Designing a minibinder for a bacterial CarD family regulator

The target, a CarD family transcriptional regulator: MKVEILGKRRNNLMFNTGDKVVYPLYGAGVIDAIEEHTVLGELQRYYIVRLLIGGMKVMVPVMPIKEQMKLRKIIEKDDMNRVMDVLENSQIPIIQDWKARYQTNLEKMKTGCIYKVAEVTKNLFCRNKEKGLSSAEKRLFETACSAITSEIAFVQDIGLEQANIMVSTILAQN

The starting binder, 77 residues long: PPSPAERVLAILERAAKLNPKEVRREIKEILREALRERRRGGRGRRDPDIIIIIYGLDDDLALEIASLLRKASRREN

Here is the predicted structure of the unmutated complex.
């Protein structure tokens, strides 16, 4: 009787080299490679994602681990109008408690959903204009802007500078 | 000399022996040095491959790393 090693019965990958993807908090990038590495005593496969902003690479496990943020493909071009609408017009009621507000915004960003990230971006933009942001909120706002800008740059096939101008312009309306 | 990715992997393999503050400090220092080397190598040298393992990081460290990457991009431009 032969013992079969079936630890990874699937060799199908959700993403391939060359795919444009988003990782929550870090923004958009391209899968440069799929590599095997021994981490914490275990050999696993990783997507090697080259981030658009900064050009650094991050390793994302091919097999999701518990509570890992999820890698996704960039949105379709046809969906960009919804993103712009959220950035322009989102009006989310302000949570009064500072800690609850910060944690709610952070959880939205960790989903990687561009619409939720856009909500956070607009909410923090408006708060910054009215009352300013704490150091922690400023970091969150800059992270949200960067993530959206990098995805827009890929989706619209434009440079980072132009994508940043688009986001800044839309946020300033209303 | 070991790459920034190999140095980060070595820290994670020993994370059970390090306290969270030491892990955060060492990872940030590795990233800062890699970004400094990237700036020095702008003429005649290609961008160094910097690989950051992103599972097992707490939320605040992830935000700090994202901030460092963004700041490096602005100086490069």
């Amino acid at each position: 009787m032969k013992v079969e090693i079936l630890g990874k019965r699937r060799n199908n990958l959700m993403f391939n080299t060359g795919d444009k993807v988003v990782y929550p908090l870090y923004g958009a990038g391209v899968i440069d490679a799929i590599e095997e590495h021994t981490v914490l005593g275990e050999l696993q496969r990783y997507y090697i994602v080259r981030l658009l902003i900064g050009g650094m690479k991050v390793m994302v496990p091919v097999m999701p681990i518990k509570e890992q943020m999820k890698l996704r493909k960039i949105i379709e071009k046809d969906d960009m109008n919804r993103v712009m609408d959220v950035l322009e017009n989102s009006q989310i009621p302000i949570i009064q408690d500072w800690k609850a507000r910060y944690q709610t915004n952070l959880e939205k960003m960790k989903t990687g959903c561009i619409y939720k990230v856009a909500e956070v971006t607009k909410n923090l933009f408006c708060r910054n204009k009215e009352k300013g942001l704490s150091s922690a909120e400023k970091r969150l706002f800059e992270t949200a802007c960067s993530a959206i800008t990098s995805e827009i740059a890929f989706v619209q096939d434009i440079g980072l500078e132009q994508a940043n101008i688009m986001v800044s312009t839309i946020l300033a309306q209303n | 000399p070991p790459s920034p990715a190999e140095r980060v992997l070595a820290i994670l393999e020993r994370a059970a022996k390090l306290n969270p503050k030491e892990v955060r400090r060492e990872i940030k220092e590795i990233l800062r040095e890699a970004l400094r080397e990237r700036r020095r190598g702008g003429r005649g040298r290609r961008d160094p491959d910097i690989i950051i393992i992103i599972y097992g990081l707490d939320d605040d460290l992830a935000l700090e790393i994202a901030s460092l990457l963004r700041k490096a991009s602005r100086r490069e431009n």

The target's site combines strands, including residues 56 to 59 and Tyr26, with nearby loops and a helical face carrying Tyr102, Leu106, Lys110 and Arg139. Every structure and outcome here is a model's prediction, and none has been measured. Changes are always to the binder, and each trial builds on the baseline, the best design so far. The starting binder has no reliably predicted binding position.

1. Do Tyr55 to Gly and Ala62 to Glu make a stronger or weaker binder? Result: stronger, as predicted, and both carry forward. The binder now docks, with Glu62 in helix 3 against target Tyr26, while Gly55 in a loop only brushes the target. Losing a bulky ring may make room, but neither change is isolated.

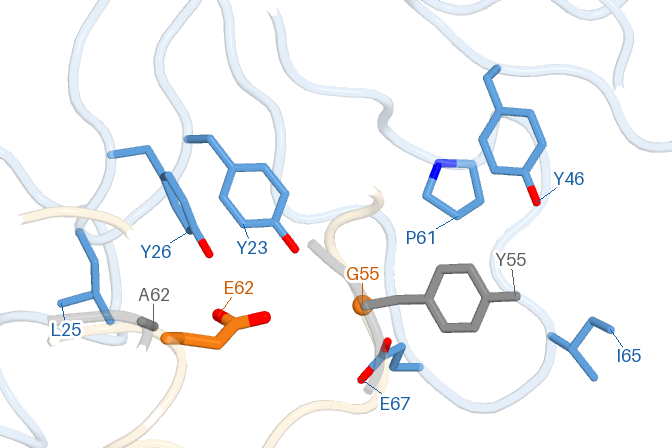
Tyr55 to Gly and Ala62 to Glu near target Tyr23, Tyr26 and Glu67, with old side chains gray, new ones orange and target residues blue. Here and below, any dashes link polar atoms that lie close in one sampled model; only those that persist from model to model count as bonds in the text.

2. Where do Ile50 to Trp and Ile54 to Val land relative to the baseline? Result: below it, with no dependable docking. Ile50, in the binder's strand, had leaned on target Met56 and paired backbones with Lys57. Ile54 had nestled among target Tyr23, Tyr26, Val58 and Val60. Tryptophan may be too bulky for the strand pairing.

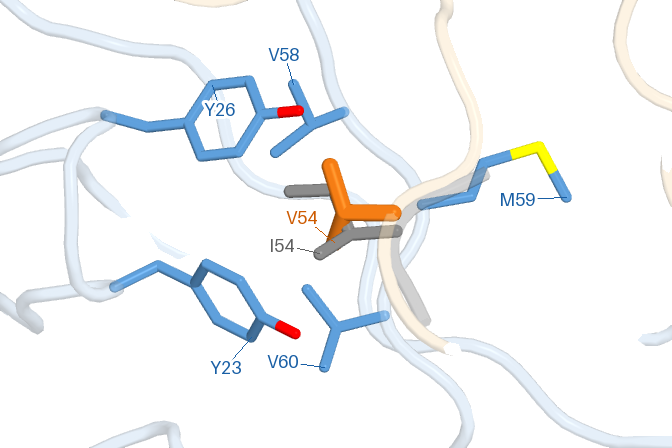
Ile54 to Val beside target Tyr23, Tyr26, Val58 and Val60.

3. Do Asp47 to His and Ile53 to Pro give the target a stronger partner? Result: yes, the model predicts so, and both stay. Loop position 47 makes no lasting contact either way, and Pro53 touches target Met59 less than isoleucine did. The benefit may be indirect, as binder Glu62 gains a hydrogen bond to target Tyr26.

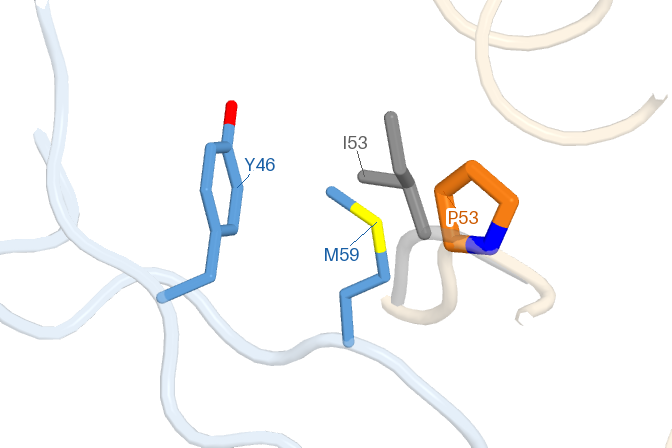
Ile53 to Pro beside target Tyr46 and Met59.

4. Are Asp49 to Glu, Ile54 to Val and Leu69 to Phe predicted to strengthen or weaken binding? Result: neither, so the baseline stands. Glu49 adds a salt bridge to target Arg50, Phe69 adds contact with target Leu51, and Val54 keeps isoleucine's partners. Losses elsewhere may offset the gains. Valine's fit here points to tryptophan as the trouble in trial 2.

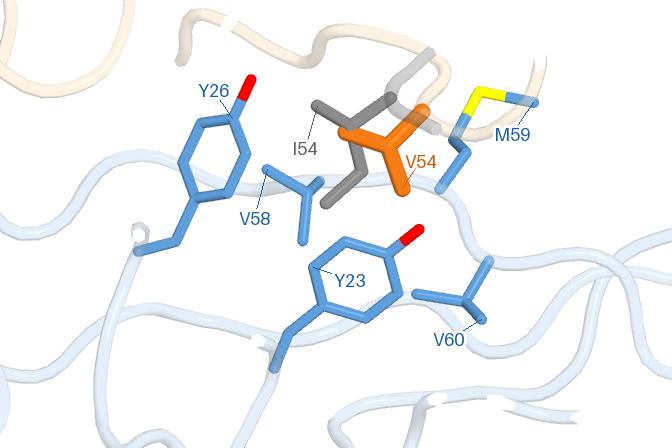
Ile54 to Val among target Tyr23, Tyr26, Val58 and Met59.

5. Is the binder stronger or weaker with Leu9 to Phe, Gly56 to His and Asp59 to Ala? Result: stronger in the model, and all three stay. Phe9 in helix 1 reaches target Met59 as well as Val39, and His56 hydrogen-bonds to target Tyr46. These larger side chains may outweigh the salt bridge to target Lys110 that Ala59 gives up.

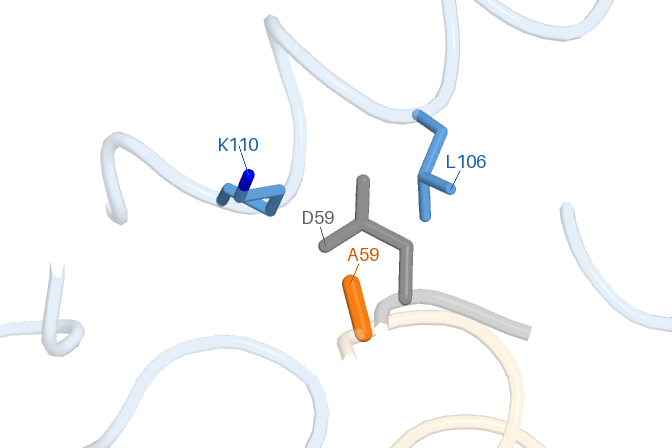
Asp59 to Ala beside target Leu106 and Lys110.

6. Where does a variant with Leu12 to Ala, Arg45 to Gln, Glu62 to Ala and Ala66 to Asp land? Result: far below the baseline, without a reliable position. Ala62 cannot make glutamate's side-chain hydrogen bond, and Asp66 puts charge where alanine met target Leu25 and Tyr26. Either could outweigh relieving the repulsion between binder Arg45 and target Arg50.

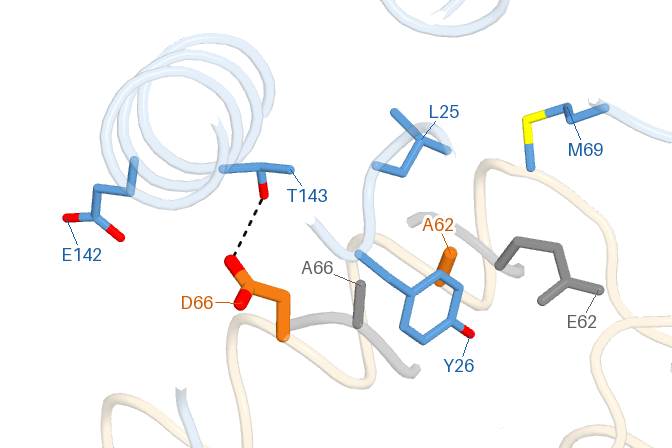
Glu62 to Ala and Ala66 to Asp near target Leu25, Tyr26 and Met69.

7. Does the target get a stronger partner from Ile51 to Ser, Ile54 to Val, Asp60 to Glu and Leu69 to Phe? Result: yes, by prediction, and all four carry forward. The longer Glu60 keeps its hydrogen bond to target Tyr102 and now rests against it, while Ser51 retains only target Met59. Val54 and Phe69 repeat their contacts from the tied trial 4, so positions 51 and 60 may make the difference.

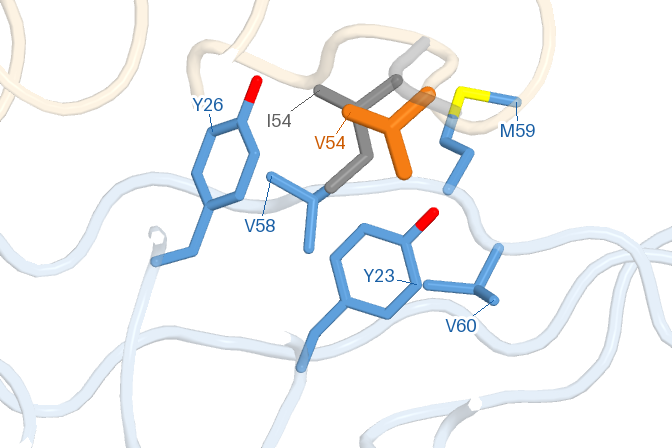
Ile54 to Val beside target Tyr23, Tyr26, Met59 and Val60.

8. What is predicted for binding with Phe9 to Tyr, Val54 to Ile, Leu63 to Lys and Phe69 to Gln? Result: it weakens sharply, and docking becomes uncertain. Leu63 had sat among target Leu25, Arg139, Leu140 and Thr143, and Phe69 against Tyr26, Leu51 and Met56. Polar replacements probably suit these largely greasy patches poorly. Ile54, present in earlier baselines, is a less likely cause.

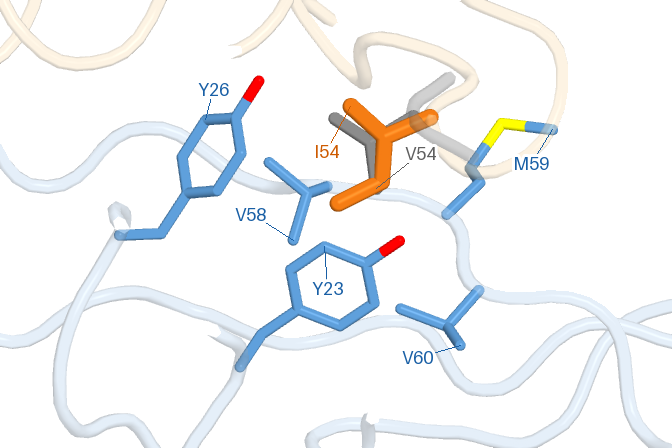
Val54 to Ile among target Tyr23, Tyr26, Val58 and Val60.

9. Do Glu6 to Met, Leu35 to Lys, Leu63 to Gln and Phe69 to Leu make a stronger or weaker binder? Result: much weaker in the model, with no settled position. Glu6 had no lasting contact, and Leu69 served earlier. Suspicion falls on making Leu63 polar again, and on charging position 35 in helix 2, where leucine touched target Met56.

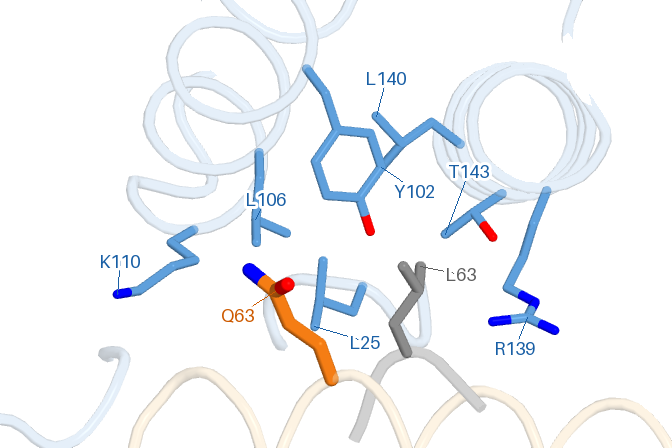
Leu63 to Gln, laid onto the baseline's pose, near target Leu25, Arg139, Leu140 and Thr143.

10. Where do Glu13 to Asp and Glu62 to Asn land? Result: above the baseline, and both stay. The shorter side chains keep their hydrogen bonds, Asp13 to target Leu40's backbone and Asn62 to target Tyr26. Binder Gly55 gains a backbone bond to target Met59, and binder His56 settles against Tyr46 and Pro61, suggesting a closer fit.

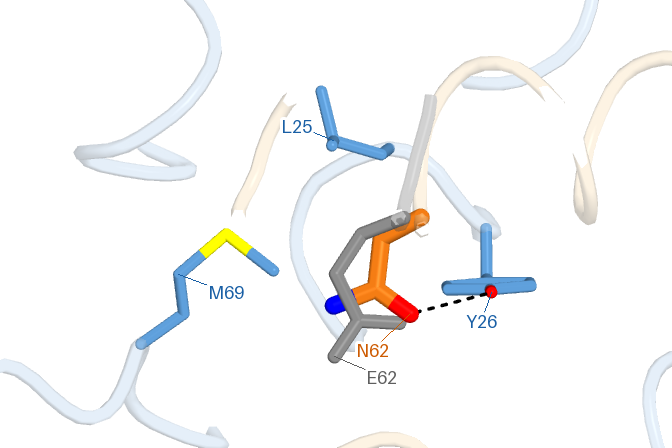
Glu62 to Asn beside target Leu25, Tyr26 and Met69.

11. Do Ile52 to Met and Ala59 to Arg give the target a stronger partner? Result: no, a far weaker one is predicted. Met52 preserves the backbone bonds to target Lys57 and Met59. Arg59 trades contact with target Lys110 for a salt bridge to Glu67, and binder Gly55 loses its backbone bond. Arginine may displace the loop, though methionine's poorer strand preference could also matter.

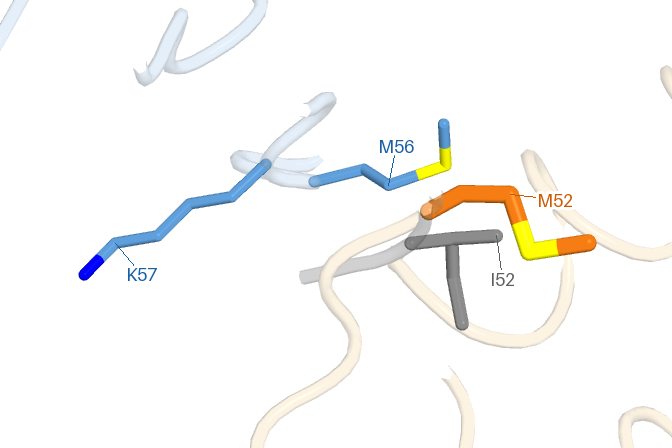
Ile52 to Met beside target Met56 and Lys57.

12. Are Leu12 to Asn and Glu60 to Thr expected to strengthen or weaken binding? Result: to weaken it. Leu12 only grazed target Leu40, whereas Glu60 hydrogen-bonded to target Tyr102 and rested on Leu106. Neither replacement holds a contact, and threonine is probably too short to reach.

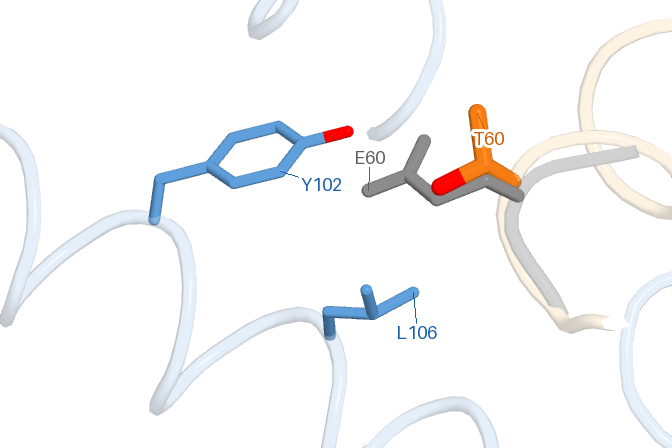
Glu60 to Thr near target Tyr102 and Leu106.

13. Is the binder stronger or weaker with Leu12 to Arg and Arg38 to Leu? Result: much weaker, by prediction. Arg38 in helix 2 hydrogen-bonded to target Gly54's backbone and lay against Met56, and leucine does neither. Arg12 makes only glancing contacts, while neighboring Asp13 loses its bond to target Leu40. Either change could be responsible.

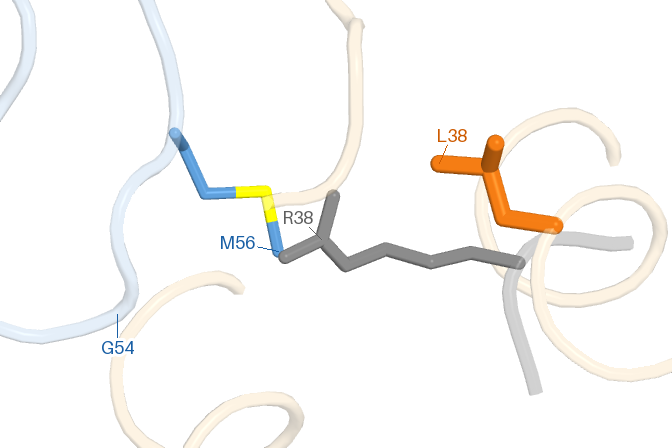
Arg38 to Leu near target Gly54 and Met56.

14. Where do Asp13 to Glu, Ser51 to Phe and Glu64 to Arg land? Result: below the baseline. Glu13 touches target Leu40 without the hydrogen bond, and Arg64 brings like charge close to target Arg139. Phe51 adds contact with target Ile48 and Lys57, but binder Phe9 and Pro53 lose contacts, perhaps through crowding.

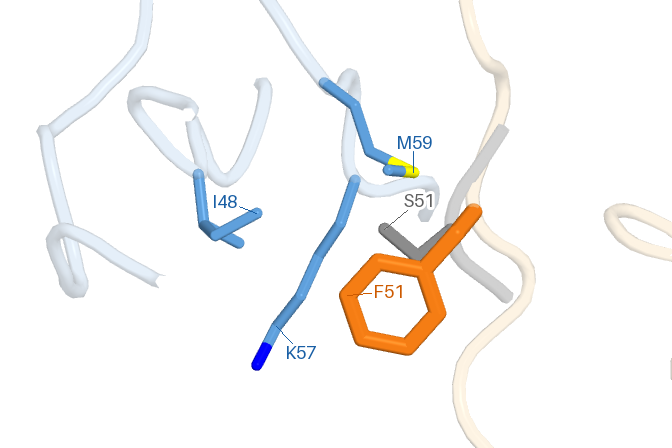
Ser51 to Phe beside target Ile48, Lys57 and Met59.

15. Does the target get a stronger partner from Ile50 to Val and Ile52 to Val? Result: no, a weaker one is predicted. Both valines keep their backbone bonds, yet binder Pro53, Gly55 and His56 lose contacts. The isoleucines may brace the strand, though the contacts leave the cause unclear.

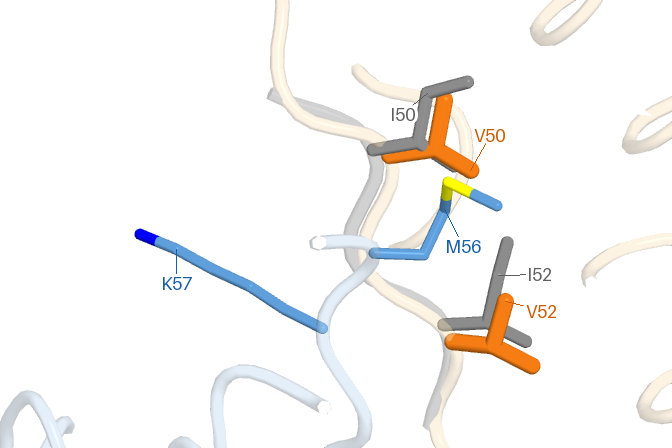
Ile50 to Val and Ile52 to Val beside target Met56 and Lys57.

16. Are Glu64 to Arg and Ile65 to Leu predicted to strengthen or weaken binding? Result: neither, and the baseline stands. Arg64 rests on target Arg139 despite their like charges, and Leu65 loosens contact with target Tyr26. The tie suggests that Arg64 alone does not explain trial 14.

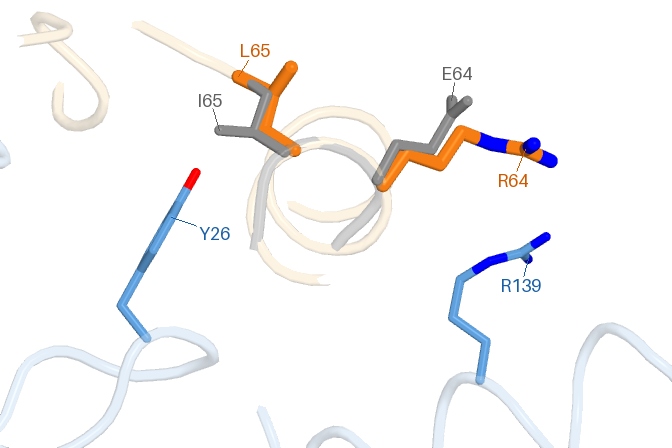
Glu64 to Arg and Ile65 to Leu near target Arg139 and Tyr26.

The best design comes from trial 10, with a confidently modelled interface and a far better predicted standing than the start: PPSPAERVFAILDRAAKLNPKEVRREIKEILREALRERRRGGRGRRHPDISIPVGHLDAELNLEIASLFRKASRREN

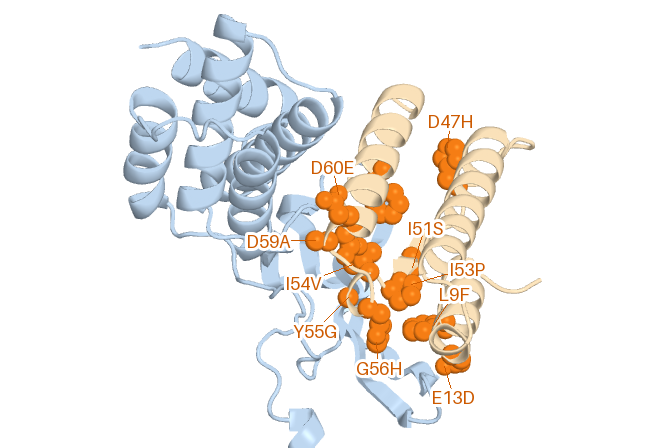
The final complex, with the target pale blue, the binder pale orange and side chains that differ from the start as orange spheres.

What does this target want? The predictions favor a strand and loop, binder positions 50 to 55, pairing backbones with target Lys57 and Met59. They favor isoleucine at 50 and 52, proline at 53 and valine or isoleucine at 54, with Asp49 bridging to target Arg50 and Lys57.

Around this core, the favored binder covers nonpolar surface with Phe9, Leu63 and Phe69, and keeps Ser51, Gly55, Ala59 and Ala66 small. Its hydrogen bonds run from Asp13 and Arg38 to the target's backbone, and from His56, Glu60 and Asn62 to target Tyr46, Tyr102 and Tyr26, respectively.

The predictions argue against polar residues at binder position 63, charge at 66, bulky rings at 50 or 51, arginine at 59, and removing the hydrogen-bonding groups at 38 or 62 or the reach of 60. Because every trial combines changes, each single-position preference remains an inference.